Interviewer: The starting design is an antibody Fv against the thioredoxin domain of the thiol:disulfide interchange protein DsbD from Pseudomonas fluorescens.

Target: VTAHDAFTTVKSPAELQGALDSARAQGQWVLLDYYADWCVSCKIMEKTVFGQPQVLEALKDVRLLRLDVTLDNADGRELLSRYKVPGPPSMLWIGPDGSERRSQRITGEVDANAFLQRWTQTRE

Starting design: VH: QITLKESGPTLVKPTQTLTLTCSFSGFSLNTNNVRVGWIRQPPGKALEWLALIIYDIDPIHTTSLKTRLTISKDTSKNQVVLTMTNMDPVDTATYYCARSVLPGGVGSYPFDIWGQGTTVTVSS VL: ELVLTQPPSVSAAPGQKVTISCSGSSSIVVYQRVSWYQQLPGTAPKLLIYDNNKRPSGIPDRFSGSKSGTSATLGITGLQTGDEADYYCGTLDGRSGLHVFGGGTELTVL

Predicted structure:
């Protein structure tokens, strides 16, 4: 399973809300990955973070949502504004209660070890 | 102790190809977390980033010079090699190699350790 | 293409405080992390600040960094004549993968 296969792509606010509601109903943690096709750091992390078997194993029970903001349109801007995210790469953790663990956001490029350390800190 | 040292010709004629070697010690290019870049500085002018070599990701070159630059590595020798074709007097500069890392695993890959630099003059 | 703009020069007296600004040409700088480099005359650059406001080991706390919006600032308190140098900001543009340096600021201690 590749990182591309593990993420569910979300392009609209309605899709995001539906996915968040589903995850909350199942008591799942959610990782929101703000992504764009033009984002070079996002592409690098596909290999260096989400392409690592140890990372995928650690995330096996997490709902992985990729918020695709490639197009500069109203939907993409609303996805960014919902969590006040300036742009990719940005990774947010939504807890089983539906609330974001805001202090645990990752903005900018991150390596696999630091990503895993952040997840460990987030899940407590 | 981490060190980098640039070596190569100090005088090059216009149209010739410049080859510079960065020899480093105290670290290895065996993960994508540690990178080596080349930066130049014409006399009395600003720093200009040229290229970056990464362990298992394609090299990245500054847009304006990408057709003239090649960067390669020999990880067994702890060396990085920069080649620049069709040299011109405007390429006269001090050339530095520098290590780029992601301190704490997050950020923008600052250049934390620099070589002393080598001055290359392009003149007939 | 991201451009980082710095004032060409700043000056202040020994013991005073000075700030050096670094402004991005686009809103992309809002989420980029900025580093600062000191280049003493005749020497290679040295990393002074990374991740906007963090100091590497060995850098005294009179050097500080901050970032607000599209602008980053290097602060130096208790100025010493040995602080006369060129100062550069830099970042990695995560969109293009390109590293970018500002044009540099010459600090003179009067």
């Amino acid at each position: 399973v590749t990182a591309h296969d593990a993420f569910t792509t979300v392009k609209s606010p309605a899709e995001l809300q539906g996915a968040l509601d589903s995850a909350r109903a199942q008591g799942q943690w959610v990782l929101l990955d703000y992504y764009a096709d033009w984002c070079v750091s996002c592409k690098i992390m596909e290999k260096t973070v989400f392409g690592q078997p140890q990372v995928l194993e650690a995330l096996k029970d997490v709902r992985l949502l990729r918020l695709d903001v490639t197009l500069d349109n109203a939907d993409g801007r609303e996805l960014l504004s919902r969590y006040k995210v300036p742009g990719p790469p940005s990774m947010l953790w939504i807890g089983p209660d539906g609330s974001e663990r805001r202090s645990q956001r990752i903005t900018g490029e991150v390596d696999a070890n630091a990503f895993l350390q952040r997840w460990t800190q987030t899940r407590e | 102790q981490i060190t980098l040292k640039e070596s190569g010709p100090t005088l090059v004629k216009p149209t010739q190809t410049l080859t510079l070697t960065c020899s480093f010690s105290g670290f290895s290019l065996n993960t994508n977390n540690v990178r080596v870049g080349w930066i130049r500085q014409p006399p009395g002018k600003a720093l200009e980033w040229l290229a970056l070599i990464i362990y298992d990701i394609d090299p990245i070159h500054t847009t304006s010079l990408k057709t003239r630059l090649t960067i390669s590595k020999d990880t067994s020798k702890n060396q990085v090699v920069l080649t620049m074709t069709n040299m011109d007097p405007v390429d006269t500069a001090t050339y530095y190699c520098a290590r780029s890392v992601l301190p704490g695993g997050v950020g923008s890959y600052p250049f934390d350790i620099w070589g002393q630099g080598t001055t290359v003059t392009v003149s007939s | 293409e991201l451009v980082l703009t710095q004032p060409p020069s700043v000056s202040a007296a020994p013991g005073q405080k000075v700030t050096i600004s670094c402004s991005g040409s686009s809103s992309i700088v809002v989420y980029q992390r900025v580093s600062w480099y000191q280049q003493l005359p005749g020497t290679a650059p040295k990393l002074l600040i990374y991740d906007n406001n963090k100091r590497p080991s060995g850098i005294p706390d009179r050097f500080s960094g901050s970032k607000s919006g599209t602008s980053a600032t290097l602060g130096i308190t208790g100025l010493q004549t040995g602080d006369e140098a060129d100062y550069y900001c830099g970042t990695l543009d995560g969109r293009s993968g390109l590293h970018v340096f500002g044009g540099g600021t010459e600090l003179t201690v009067l």

How does it sit?

Designer: The structures and outcomes here all come from computation, with no measured affinity behind them. Numbering runs sequentially along each chain.

Heavy-chain Gly105 and Gly107, in CDR-H3, form backbone hydrogen bonds with Asp111 and Glu109 in a target loop. That glutamate also meets heavy-chain Tyr109 and forms a salt bridge with heavy-chain Arg35. At a target helix, heavy-chain Asp56 pairs with Lys47. Light-chain Gly94 and Arg95, in CDR-L3, lie along target Trp38, Val40 and Ser41, while CDR-L1 reaches target Pro86, Gly87 and Thr107. This design is our reference until a trial improves on it.

Interviewer: What happens with heavy-chain I57L+G105F?

Designer: A large predicted loss. In the reference, Ile57 rests against target Ile44 and Gly105 bonds to the backbone of target Asp111; the variant has no reliable placement. A phenyl ring may disturb that close backbone approach, but the swaps cannot be judged separately.

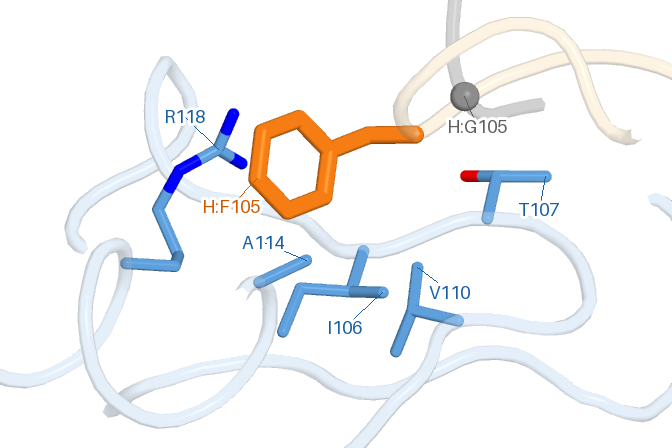
Heavy-chain G105F, with the old binder laid onto the new pose, shows the old residue in gray, the new in orange, and target residues including Val110 and Ala114 in blue. Throughout, dashed lines are the polar contacts of just the one model drawn; the text follows the consensus of the predictions, so the two can differ.

Interviewer: And heavy-chain R35S?

Designer: The modelled interface deteriorates sharply. Serine is short and neutral, so it cannot reproduce the salt bridge from CDR-H1 to target Glu109. That may be why the pose becomes uncertain.

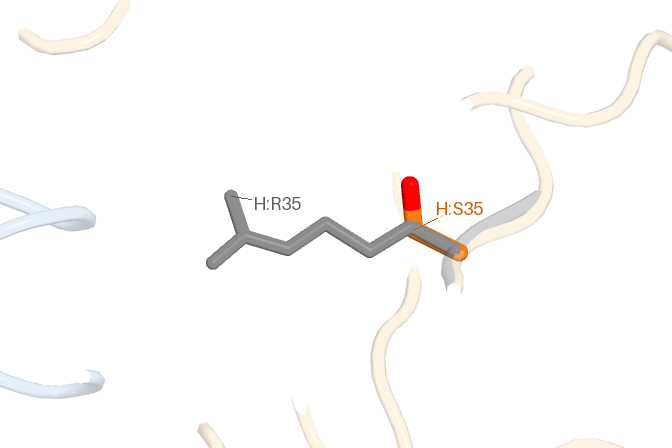
Heavy-chain R35S, with the old binder overlaid on the new pose and no target residue near enough to draw.

Interviewer: What about light-chain G97I?

Designer: It is expected to be a much weaker binder. Gly97 only grazes target Val40, yet with isoleucine no dependable pose emerges. CDR-L3 may need glycine's small size or backbone freedom here.

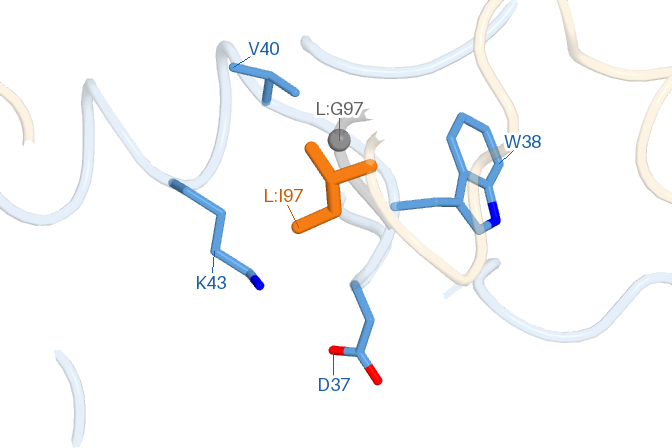
Light-chain G97I, with the old binder overlaid on the new pose, beside target Asp37, Trp38, Val40 and Lys43.

Interviewer: How does light-chain G97K fare?

Designer: A predicted loss against the reference, though a milder one. The glancing contact with target Val40 again gives way to an uncertain placement. Flexible lysine may be easier to accommodate than branched isoleucine, while still fitting less well than glycine.

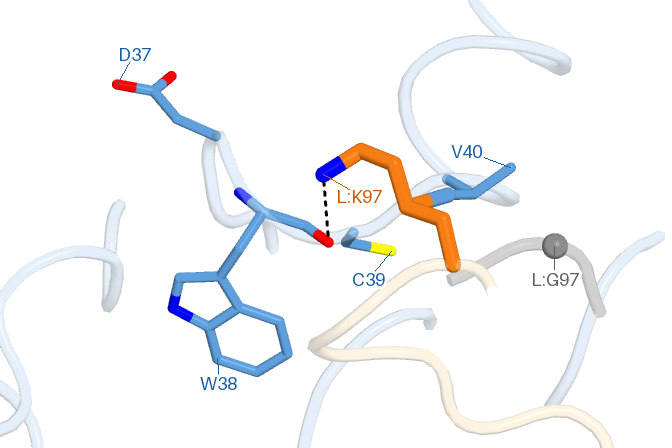
Light-chain G97K with target Asp37, Trp38, Cys39 and Val40.

Interviewer: What comes of heavy-chain G105H + light-chain G94R?

Designer: The modelled interface deteriorates greatly. Both glycines bond to the target backbone, Gly105 at Asp111 and Gly94 at Val40 and Ser41, and the variant finds no convincing pose. Bulk at either site could be responsible.

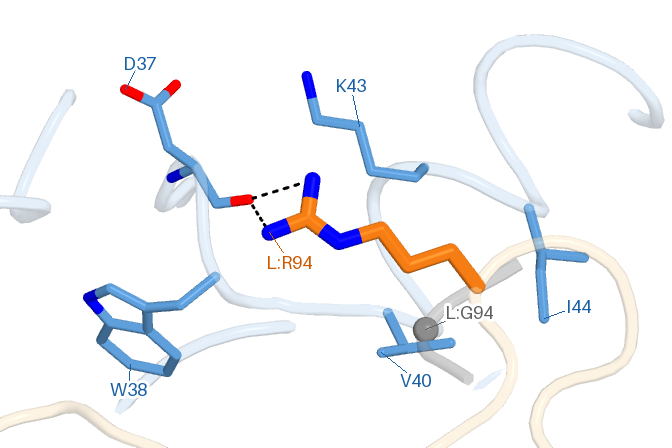
Light-chain G94R, with the old binder overlaid on the new pose, near target residues including Trp38, Val40 and Ile44.

Interviewer: And light-chain R95M?

Designer: The prediction is essentially unchanged, so the reference keeps arginine. Methionine likewise lies against target Trp38 and preserves the backbone hydrogen bond to target Val40. This suggests that a long side chain suffices and the positive charge is dispensable.

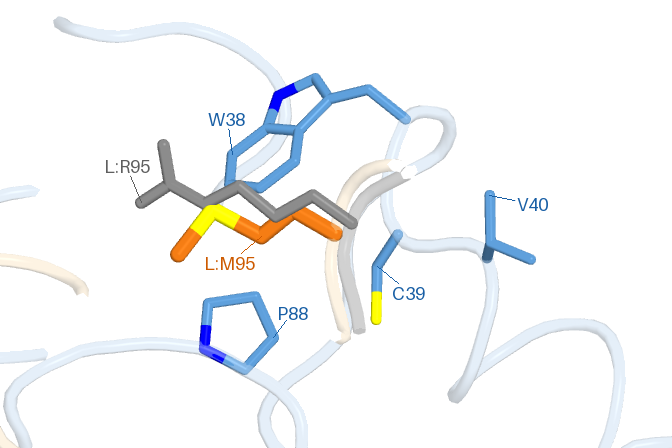
Light-chain R95M with target Trp38, Cys39, Val40 and Pro88.

Interviewer: What does heavy-chain R35Y do?

Designer: It brings a large predicted loss. Arginine's salt bridge to target Glu109 is gone, and the placement is unreliable. Since neither small serine nor large tyrosine substitutes, the positive charge probably matters.

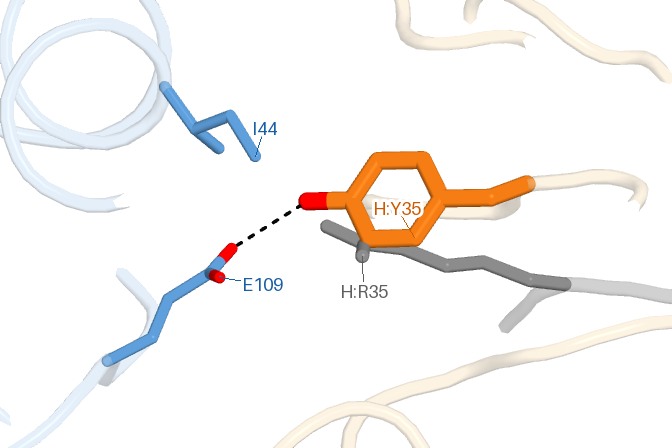
Heavy-chain R35Y with target Ile44 and Glu109.

Interviewer: How about heavy-chain N33K+I54Y?

Designer: That design is expected to be a far weaker binder. Asn33 touches target Asp111 in the reference, whereas Ile54 has no consistent target partner. The variant cannot be placed with confidence, and the contacts do not reveal which swap is responsible.

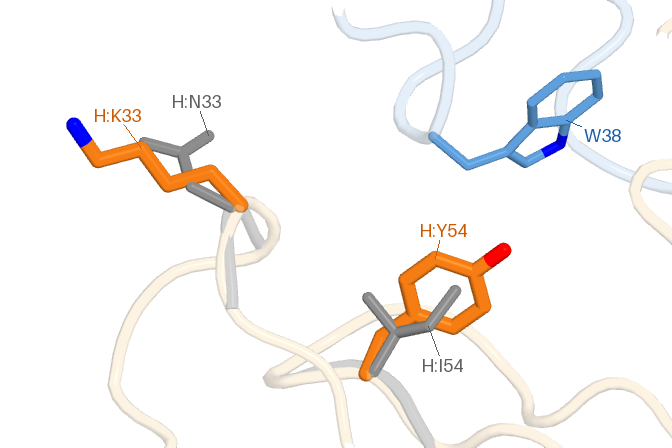
Heavy-chain N33K+I54Y, with the old binder overlaid on the new pose, and target Trp38.

Interviewer: What happens with light-chain G94N?

Designer: A predicted gain, and this becomes the reference. Asparagine retains the backbone-to-backbone bonds with target Val40 and Ser41, adds a side-chain hydrogen bond to Ser41, and nestles against Ser41 and Pro89. A compact polar group seems to fill space that glycine leaves empty while giving the serine a partner.

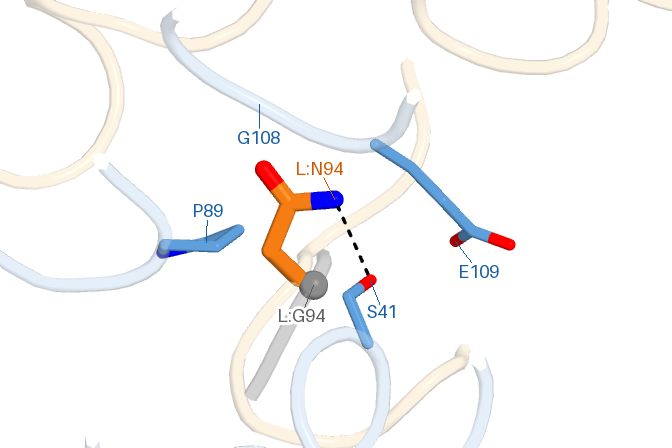
Light-chain G94N with target Ser41, Pro89, Gly108 and Glu109.

Interviewer: And light-chain Q32F?

Designer: The modelled interface improves, so Q32F joins G94N in the reference. Neither glutamine nor phenylalanine makes lasting target contact from this CDR-L1 position. Elsewhere, heavy-chain Ile57 shifts from target Ile44 to Lys47 and Thr48, heavy-chain Asn33 picks up contact with target Asp111, and light-chain Tyr31 loses target Gly87. The benefit may be indirect, perhaps through loop shape.

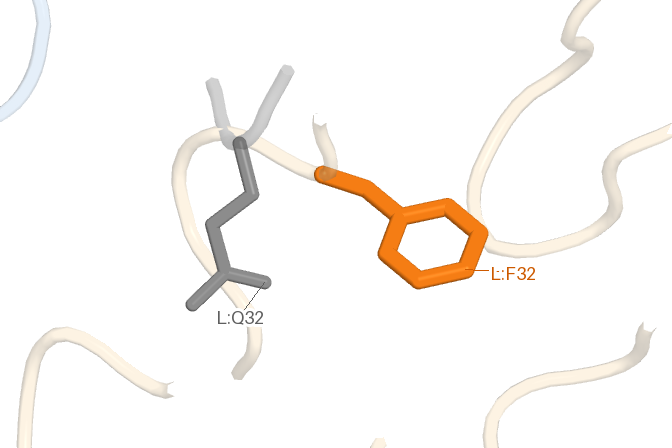
Light-chain Q32F, with no target residue near enough to draw.

Interviewer: What comes of heavy-chain G104N+V106S?

Designer: A large predicted loss, with no trustworthy pose. In the reference, Gly104 skims target Ala114 and Val106 sits against target Val110. Serine would plausibly give up that hydrophobic contact, although this trial does not isolate it.

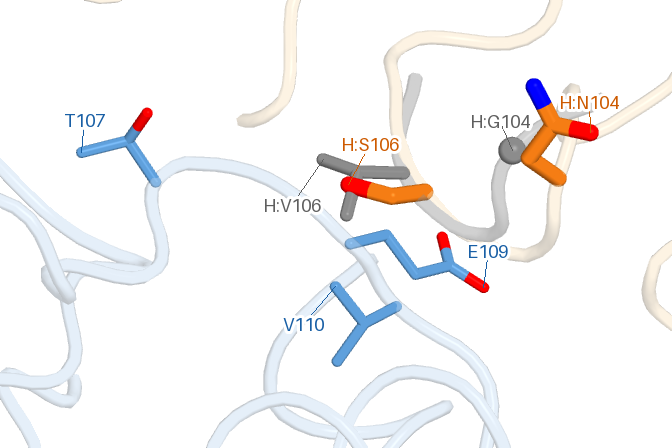
Heavy-chain G104N+V106S with target Thr107, Glu109 and Val110.

Interviewer: How does heavy-chain D56R + light-chain G97V fare?

Designer: The modelled interface deteriorates severely, and the pose is unresolved. Asp56 has a salt bridge and a backbone hydrogen bond with target Lys47, so arginine would bring like charges together. Valine also replaces the glycine near target Val40, where other swaps give predicted losses. Either could contribute.

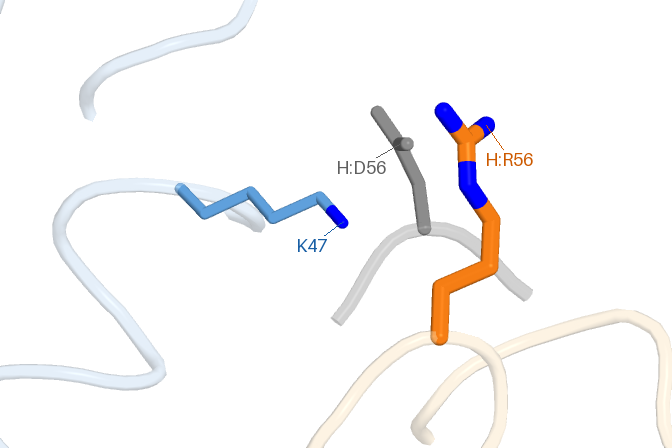
Heavy-chain D56R with target Lys47.

Interviewer: What about heavy-chain Y109W?

Designer: It is expected to be a much weaker binder. Tyrosine lies against target Glu109, while the tryptophan variant has no settled placement. The larger ring may fit poorly into CDR-H3 as the loop stands.

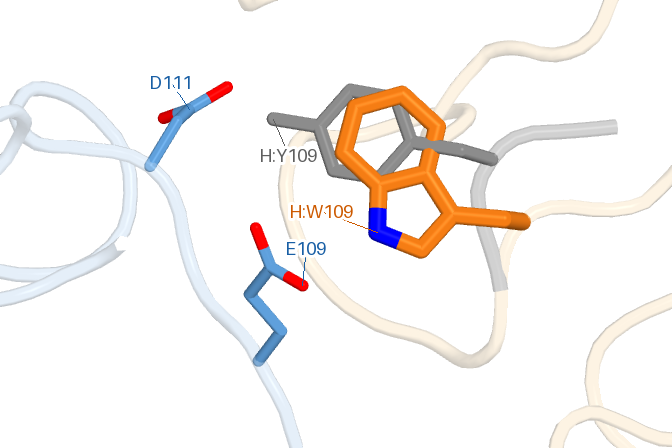
Heavy-chain Y109W with target Glu109 and Asp111.

Interviewer: And heavy-chain G104N+Y109W?

Designer: A predicted gain, and both swaps enter the reference. Trp109 keeps the contact with target Glu109 and adds a hydrogen bond to it, for which the indole NH is a suitable donor. Heavy-chain Ile57 also regains target Ile44. Asn104, like glycine, only brushes target Ala114.

Because Y109W alone gives a large predicted loss, Asn104 changes how tryptophan is tolerated. It may reshape the loop, but its contacts do not explain the effect, and no trial tests G104N alone.

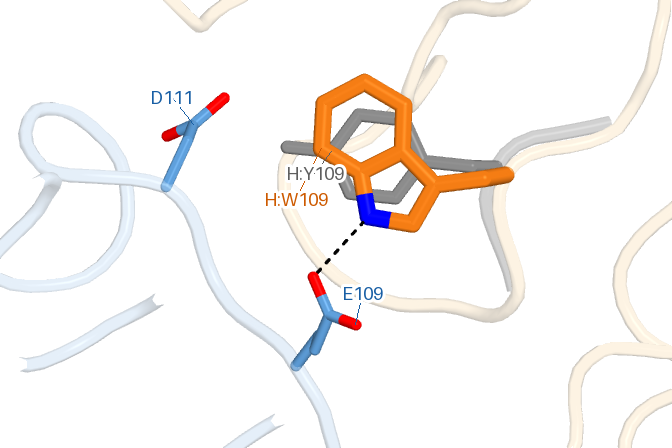
Heavy-chain Y109W, from the paired swap, with target Glu109 and Asp111.

Interviewer: What does light-chain L92A do?

Designer: The modelled interface deteriorates sharply. Leu92 makes only marginal contact with target Ser41 and Glu109, yet trimming it leaves the pose in doubt. Its bulk may support the surrounding binder loops.

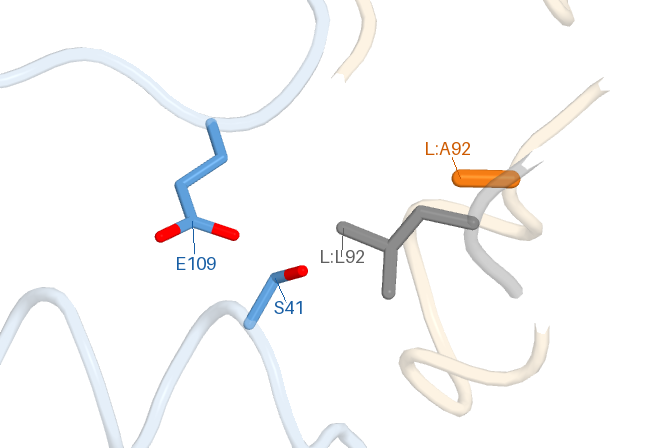
Light-chain L92A with target Ser41 and Glu109.

Interviewer: How about light-chain N94L?

Designer: A large predicted loss. Leucine still fits against target Ser41 and Pro89, keeps backbone bonding to Ser41 and even reaches Gly108. However, the side-chain hydrogen bond to Ser41 and the backbone bond to Val40 disappear. Heavy-chain Ile57 also loses target Lys47 and Thr48, and light-chain Val30 loses target Pro86. Leucine is roughly asparagine's size, so the amide's polarity probably matters more than filling the space.

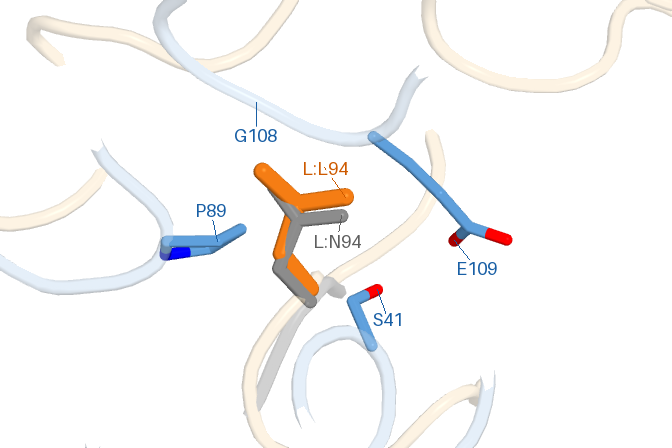
Light-chain N94L with target Ser41, Pro89, Gly108 and Glu109.

Interviewer: And heavy-chain W109H?

Designer: This is expected to be a far weaker binder, so tryptophan stays. Histidine both touches and hydrogen-bonds to target Glu109, as tryptophan does, while heavy-chain Ile57 loses target Thr48. The smaller ring may support the interface less well, but the contacts hardly account for so large a drop.

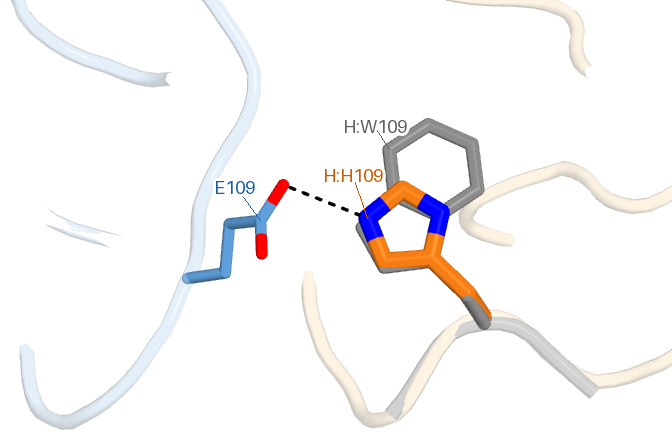
Heavy-chain W109H with target Glu109.

Interviewer: Which design comes out best overall?

Designer: The one carrying light-chain Q32F+G94N and heavy-chain G104N+Y109W. It shows a large predicted gain over the start, and its interface is modelled with confidence.

Its sequence is: VH: QITLKESGPTLVKPTQTLTLTCSFSGFSLNTNNVRVGWIRQPPGKALEWLALIIYDIDPIHTTSLKTRLTISKDTSKNQVVLTMTNMDPVDTATYYCARSVLPNGVGSWPFDIWGQGTTVTVSS VL: ELVLTQPPSVSAAPGQKVTISCSGSSSIVVYFRVSWYQQLPGTAPKLLIYDNNKRPSGIPDRFSGSKSGTSATLGITGLQTGDEADYYCGTLDNRSGLHVFGGGTELTVL

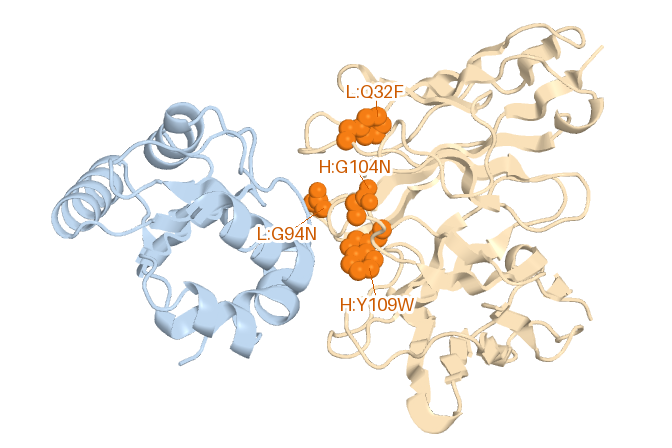
The whole final complex, with the target pale blue, the binder pale orange, and side chains that differ from the start as orange spheres.

Interviewer: What does this target want from a binder?

Designer: The predictions favor surrounding target Glu109 with a positive charge from heavy-chain Arg35 and a large aromatic ring at heavy-chain position 109, with tryptophan preferred only alongside heavy-chain Asn104. Heavy-chain Gly105 and Gly107 pair with the backbone of that target loop, while hydrophobic heavy-chain Leu102 and Val106 cover target Val110. At the target helix, the favored design keeps acidic heavy-chain Asp56 facing Lys47, with nonpolar heavy-chain Ile57 beside it, though those positions change only in paired swaps.

On the light-chain side, the predictions favor compact, polar Asn94 against target Ser41 and a long side chain, arginine or methionine, at position 95 against target Trp38. Light-chain Val30, Tyr31 and Arg33 hold the patch around target Pro86 and Thr107. Light-chain Phe32, Leu92 and Gly97 are preferred despite little or no direct contact.

The predictions argue against removing the charge at heavy-chain position 35, putting histidine at heavy-chain 109, making light-chain 94 hydrophobic, trimming light-chain 92 or enlarging light-chain 97. Bulk at heavy-chain 105, a polar residue at heavy-chain 106 and charge reversal at heavy-chain 56 also look unfavorable, on the less certain evidence of paired swaps.